How does a small helical protein hold a surface that mixes hydrophobic side chains, exposed loop backbone and charges of both signs? That is the problem posed by this site on our target, an endolysin, since any polar group that gives up water needs a partner in return.

The target sequence is: MRVSDLAIRAIRHHEGVRLKPYQDAIGLWTVGVGHLIGDGKTLPEDWNRAFTSQEVDEILRKDLSRFEAGVERLCPDGLTQPRFDALVSISFNFGLGTLQRSSIRMKHNRGDFDGAADAFLLYNKAGGRILKGLVTRRQDERALYLS

Our starting minibinder, 66 residues long, is: MSPDLERRGKALYHVFRLNTRDRYRRFKRMAAGFTDDELRQAQDYFFDGGNITFVFALKDVLAARA

Modelled complex:
Amino acid sequence: MRVSDLAIRAIRHHEGVRLKPYQDAIGLWTVGVGHLIGDGKTLPEDWNRAFTSQEVDEILRKDLSRFEAGVERLCPDGLTQPRFDALVSISFNFGLGTLQRSSIRMKHNRGDFDGAADAFLLYNKAGGRILKGLVTRRQDERALYLS
Amino acid sequence: MSPDLERRGKALYHVFRLNTRDRYRRFKRMAAGFTDDELRQAQDYFFDGGNITFVFALKDVLAARA
Repeated sequence: MRVSDLAIRAIRHHEGVRLKPYQDAIGLWTVGVGHLIGDGKTLPEDWNRAFTSQEVDEILRKDLSRFEAGVERLCPDGLTQPRFDALVSISFNFGLGTLQRSSIRMKHNRGDFDGAADAFLLYNKAGGRILKGLVTRRQDERALYLS
Repeated sequence: MSPDLERRGKALYHVFRLNTRDRYRRFKRMAAGFTDDELRQAQDYFFDGGNITFVFALKDVLAARA
């Protein structure tokens, strides 16, 4: 399965988009929606430019492929397009390892889809702190899952 | 965070960012060399940098050590 255009817009909204290469907090070259350029240590000349929104979306769709495959592997049954979209969105944010251990996956795989939707709301912390951006994102992802 | 821990934490973060098929196994192997206190210091450092996905990954390593 592939995520919908709605999911692409939601991921861009919550993650943010940069159209010009930049160095992250430790100096790794990055562009678009968190895309590491090569190994991040150098910026190739053909990447040292402004990118279009379409080019960034193409990069994002390629980067999502391993999350899409991971969601299908971890949640092999009960995937509607909205459920798939929501599971890919949260996995891109908190990682496939977290999805694998999550109450979201466990409840989804036993057919408790309402319980799985509510379980999205549990993952609103980073570094032991509740983050408003995660609270909002999880609410949107829950709504997407149920849509 | 000590200069040695900062260097090791950045190396761990770099492995986490790579788009290689063995990155998850390499991440876990490298993280196993960190103490719980070192992992918590790395979480604080990278939390301030806005690297939320990596902070989640460090939380998972700590949780597995329970």

Every structure and outcome here is computed by a model rather than measured. Each mutant is compared with the running best, initially the starting design.

Problem: Binder D60, in helix 4, hydrogen-bonds to target T98 and lies against target R101 in a salt bridge. Can you predict the effect of D60Y on complex formation?

Solution: Complex formation is predicted to be disfavoured, and D60 stays. The mutant has no reliably placed interface. Tyrosine probably costs the charge pairing while adding bulk.

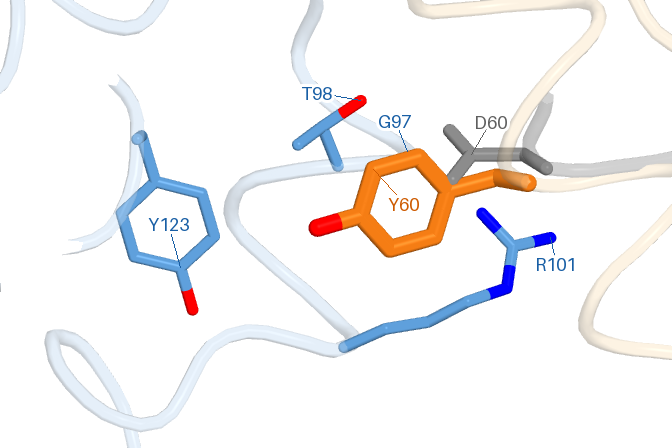
D60Y is shown with the old side chain in gray, the new one in orange, and target G97, T98, R101 and Y123 in blue. These views use one predicted model apiece and draw its polar contacts as dashes; only those that persist from model to model count as bonds in the text.

Problem: Binder F56, also in helix 4, rests against target F94, K125 and L134. Would F56R disrupt binding?

Solution: Yes, binding is predicted to suffer, so we keep F56. The model cannot settle on a bound arrangement. A positive charge is plausibly unwelcome between hydrophobic residues and a lysine.

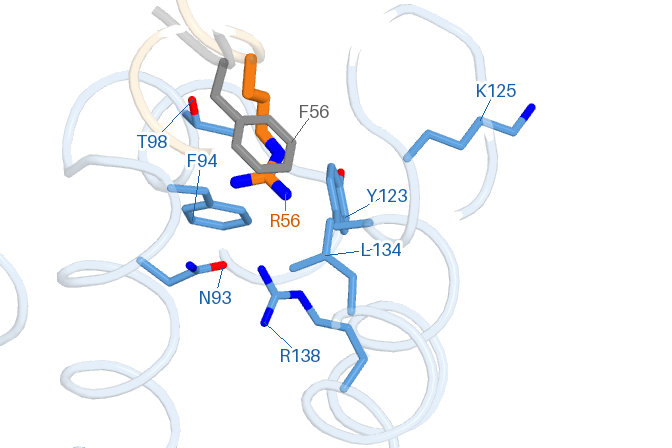
F56R is shown among target residues including F94, K125 and L134.

Problem: Binder Y24, in helix 2, has no lasting target contact, while F46, in helix 3, touches target I26. Is Y24H+F46D likely to harm binding?

Solution: Yes, it is predicted to be harmful, and neither change is kept. The pose becomes uncertain. Aspartate may be a poor neighbour for isoleucine, but we cannot divide the blame between simultaneous changes.

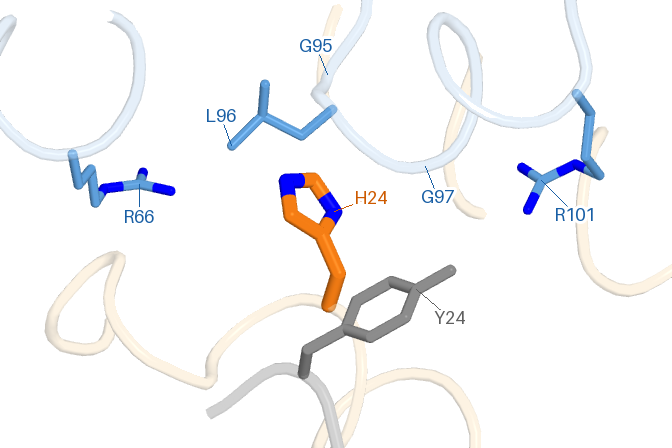
Y24H is overlaid on the earlier design's pose, near target R66, L96 and R101.

Problem: Binder K10, in helix 1, lies against target I26. What does K10W do to complex formation?

Solution: It is predicted to be strongly disfavoured, and K10 remains. No dependable pose emerges. Perhaps a slender, flexible lysine fits beside this target loop where a rigid indole cannot.

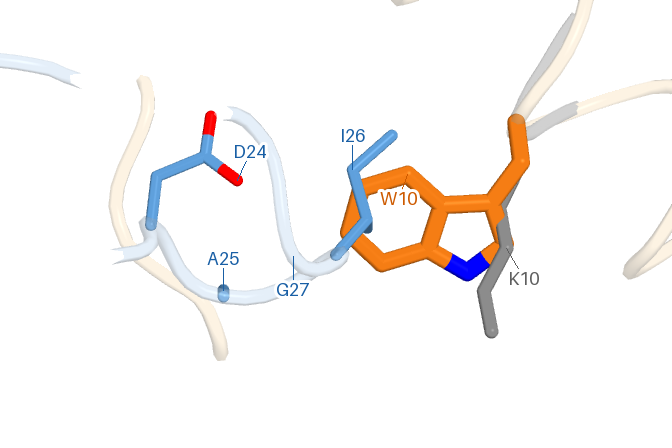
K10W is overlaid on the earlier design's pose, beside target D24, A25, I26 and G27.

Problem: Binder A66 ends the chain and makes no persistent contact with the target. Would A66R disrupt binding?

Solution: No, predicted binding looks undisturbed, and the running best stands. The arginine finds no partner either, which probably explains the indifference. Elsewhere, binder D60 gains contact with target G97 but loses its hydrogen bond to T98 and its packing against R101.

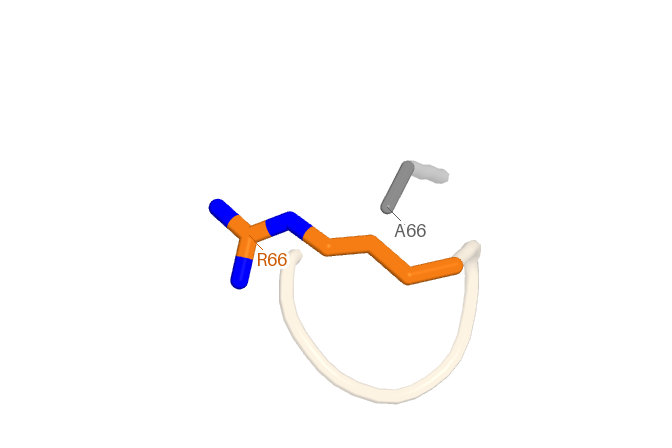
A66R is shown with no target residue near enough to draw.

Problem: Binder K59, in helix 4, has no regular partner on the target. Is K59E likely to be harmful?

Solution: No, it is predicted to be beneficial, and K59E enters the running best. The glutamate only grazes target R101, but reversing the charge may relieve repulsion there. Binder D44 gains a salt bridge to target R129, binder F56 reaches target A126, and binder D60 trades its hydrogen bond to target T98 for contact with G97.

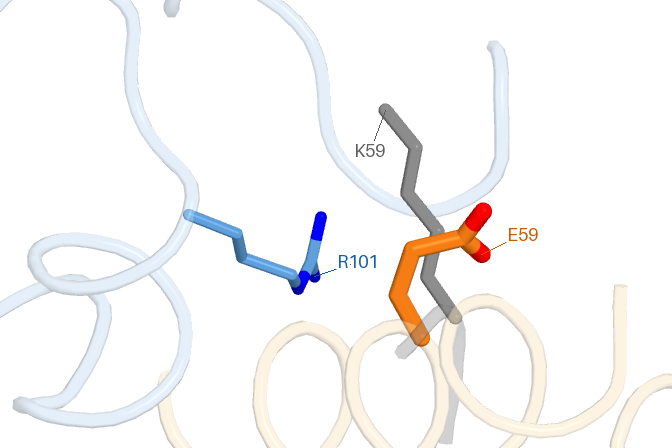
K59E is shown beside target R101.

Problem: Binder Q43, in helix 3, also lacks a stable target contact. What do you predict for complex formation with Q43V?

Solution: It is predicted to be favoured, so we carry Q43V forward. Valine merely brushes target G127. Meanwhile, binder F46 and F56 lose contact with target I26 and K125, respectively, and binder D48 loses a salt bridge to target R129. These contacts do not explain the gain.

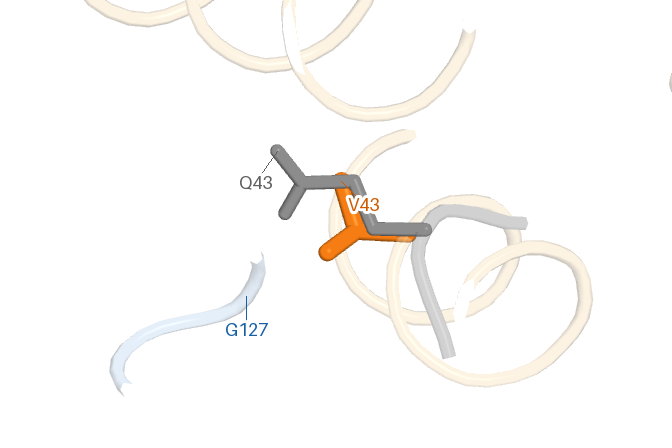
Q43V is shown beside target G127.

Problem: Binder L18, in the loop after helix 1, leans on target D39. Would L18Y disrupt binding?

Solution: Yes, modelled binding weakens, and we retain L18. Tyrosine reaches target L36 and G38 as well as D39, but binder N19 loses its hydrogen bond to the target L36 backbone. The larger ring may displace the binder loop, so touching more need not help.

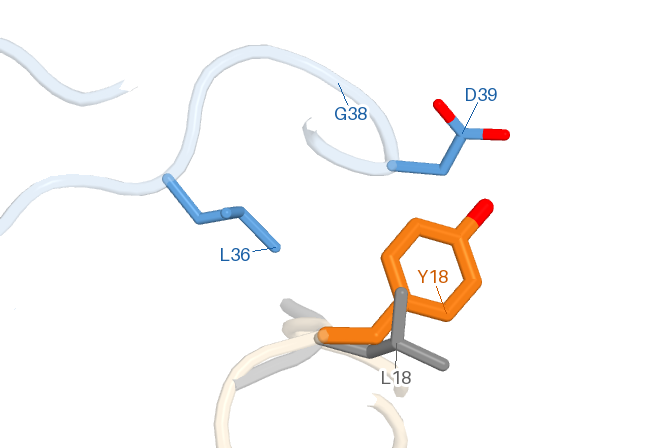
L18Y is shown with target L36, G38 and D39.

Problem: In the running best, binder E59 now hydrogen-bonds to the backbone of target G127. Is E59Q likely to harm binding?

Solution: Yes, harm is predicted, and E59 stays. Glutamine only skims target A126, G127 and G128, without that bond, although binder D60 gains packing against target R101. Since glutamate outranks both lysine and glutamine, its negative charge probably matters.

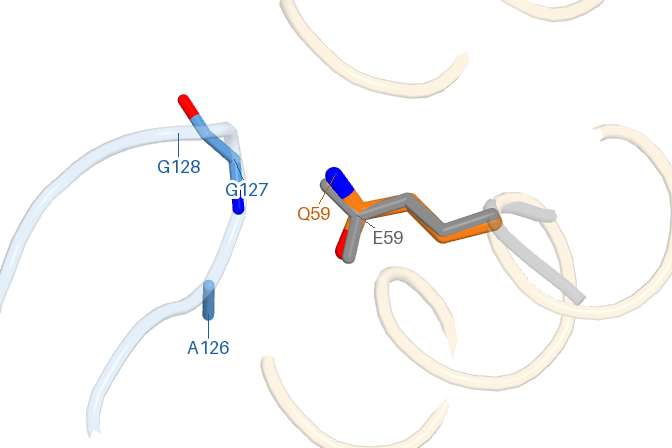
E59Q is shown with target A126, G127 and G128.

Problem: Binder H14, in helix 1, touches target L28 and K41 and hydrogen-bonds to the backbone of target D39. How does H14L affect complex formation?

Solution: Complex formation is predicted to be disfavoured, so H14 remains. Leucine keeps only the contact with target L28, and binder N19 again loses its bond to target L36. Histidine seems useful because it offers both packing and a polar edge.

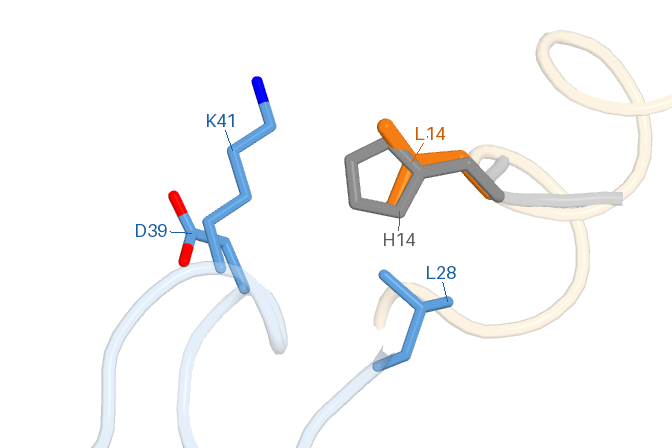
H14L is shown with target L28, D39 and K41.

Problem: Binder F47, in helix 3, sits against target A126, R129 and L131, while binder D60 touches target G97 and pairs with R101. Would F47L+D60Q disrupt binding?

Solution: Yes, binding is predicted to weaken, and we keep neither change. L47 no longer reaches target L131, and Q60 touches target T98 with no salt bridge. Binder I52 gains target L134, but binder Y13, N19 and F56 each lose an interaction. The smaller side chain, the missing charge or both could be responsible.

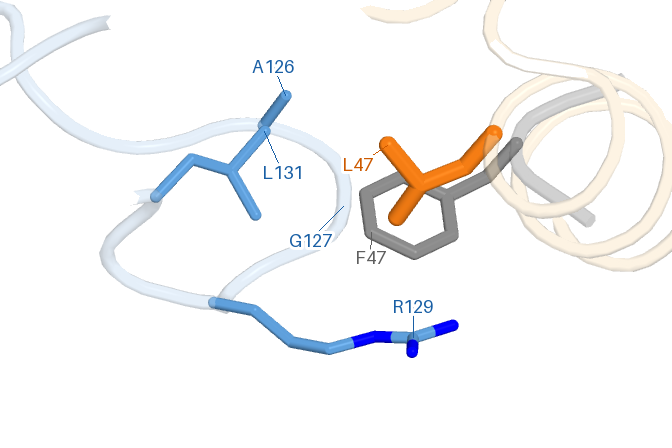
F47L is shown with target A126, G127, R129 and L131.

Problem: Binder D48, in helix 3, now has no consistent target contact. Is D48A likely to be harmful?

Solution: No, it is predicted to be neutral, and the running best keeps D48. Alanine also stays clear of the target, suggesting that this side chain contributes little here.

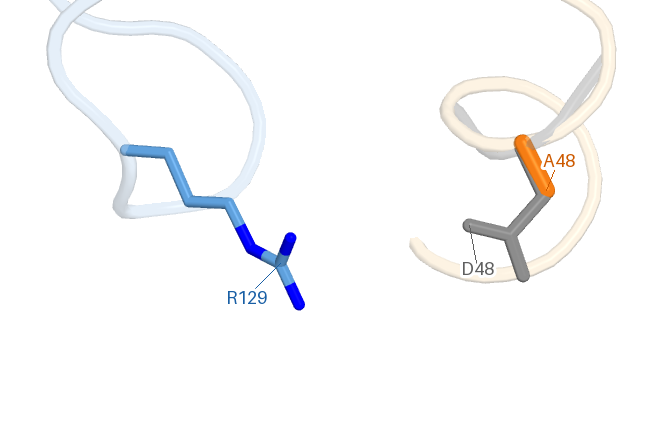
D48A is shown with target R129.

Problem: Binder N51, in the loop before helix 4, holds no lasting contact with the target. What would N51L do to complex formation?

Solution: It is predicted to be favoured, and N51L joins the running best. Leucine settles against target A25 and I26. Binder F46 regains target I26, while binder I52 leaves target A126. Covering a hydrophobic patch with a nonpolar side chain is the likely benefit.

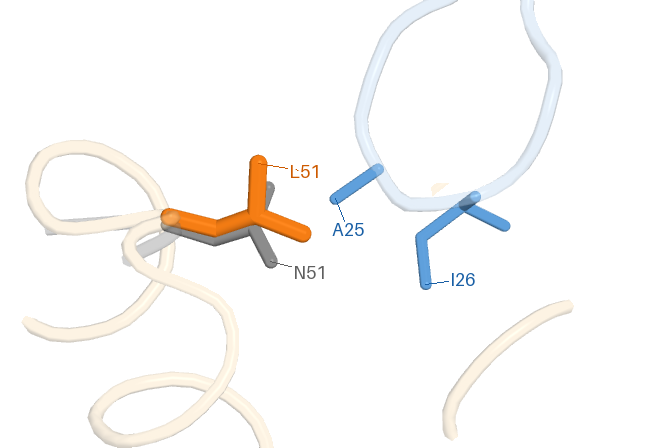
N51L is shown with target A25 and I26.

Problem: Binder R17, in helix 1, forms a salt bridge with target D24, touches target L28 and L36, and hydrogen-bonds to target T30 and the G34 backbone. Binder F56 now contacts target N93, F94, A126 and L134. Would R17M+F56W disrupt binding?

Solution: Yes, severe disruption is predicted, and both changes are dropped. The binder cannot be placed with confidence. Methionine cannot reproduce arginine's polar network and tryptophan may crowd its neighbours, though their separate costs are unknown.

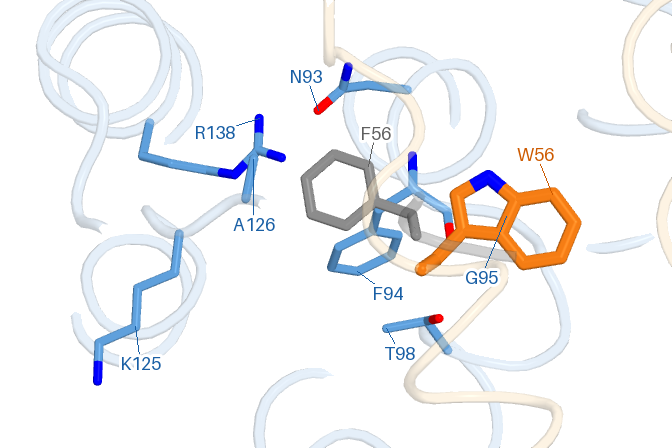
F56W is shown among target residues including N93, F94 and A126.

Problem: Binder Y13, in helix 1, hydrogen-bonds to target D24 and lies against D24, I26 and L28. Binder R17 engages that same aspartate within its network. Is Y13M+R17F likely to harm binding?

Solution: Yes, it is predicted to be very harmful, so Y13 and R17 stay. No trustworthy pose remains. Target D24 would lose both polar partners, a plausible cause, although neither change is tested alone.

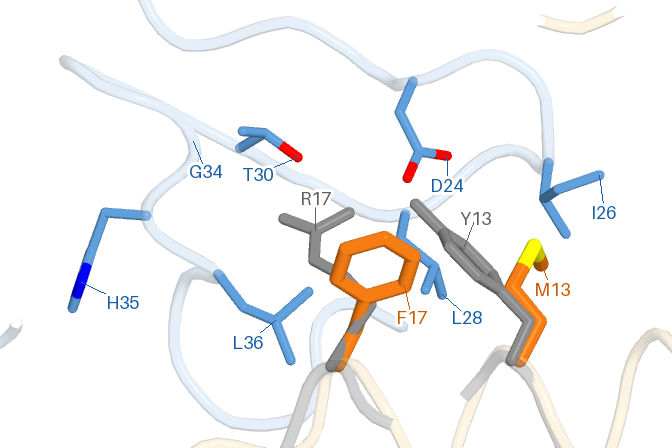
Y13M+R17F is overlaid on the earlier design's pose, with target residues including D24, L28, T30 and G34.

Problem: Binder Y24 still has no stable target contact, and G49, in helix 3, only grazes target A25. What do you predict for complex formation with Y24D+G49I?

Solution: It is predicted to be favoured, and both changes are carried forward. Binder I49 rests against target A25, while binder D24 lightly touches target R66. Isoleucine may extend the hydrophobic cover, and aspartate may offset repulsion between binder R23 and target R66, but neither earns the credit alone.

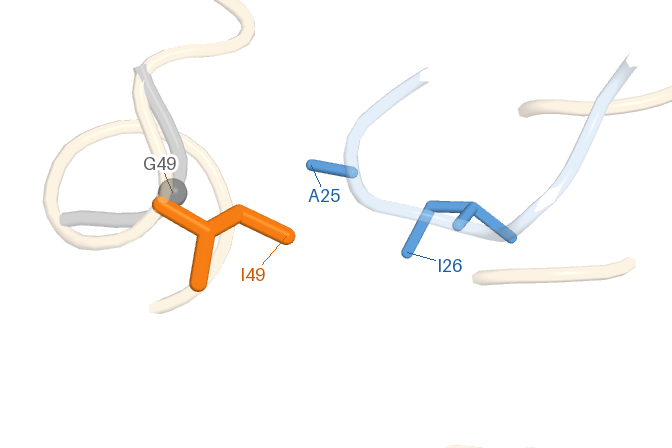
G49I is shown with target A25 and I26.

The overall best combines Y24D+Q43V+G49I+N51L+K59E. It ranks far above the start, with a confidently predicted interface.

Its sequence is: MSPDLERRGKALYHVFRLNTRDRDRRFKRMAAGFTDDELRQAVDYFFDIGLITFVFALEDVLAARA

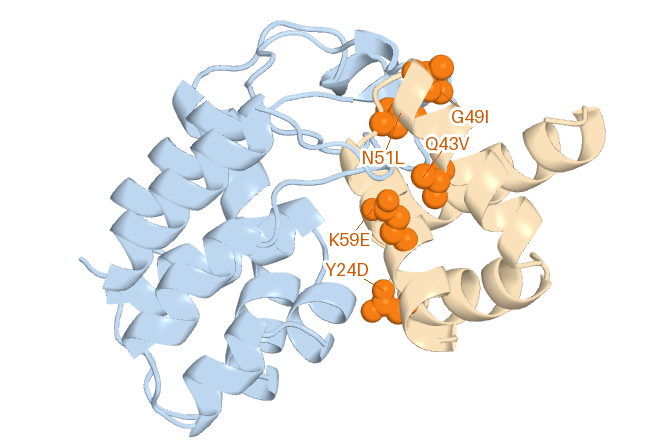
The final complex is shown with the target in pale blue, the binder in pale orange and the side chains that differ from the start as orange spheres.

What, then, does this target want? In binder helix 1, the predictions favour side chains that both pack and form polar bonds: Y13 and R17 around target D24, and H14 at the backbone of target D39. They favour nonpolar cover near target A25 from binder L51, perhaps helped by I49. They also support keeping binder F47 against target L131 and binder F56 against target F94 and L134. In helix 4 they prefer acids, with E59 at the backbone of target G127 and D60 paired with target R101. Binder V43 is favoured for reasons the contacts leave open.

The predictions argue against large aromatic replacements at binder positions 10, 18 and 60, a positive charge at 56, and stripping the polar groups from helix 1's contact residues. The changes tried at binder positions 48 and 66, which lack lasting target contacts, make little predicted difference.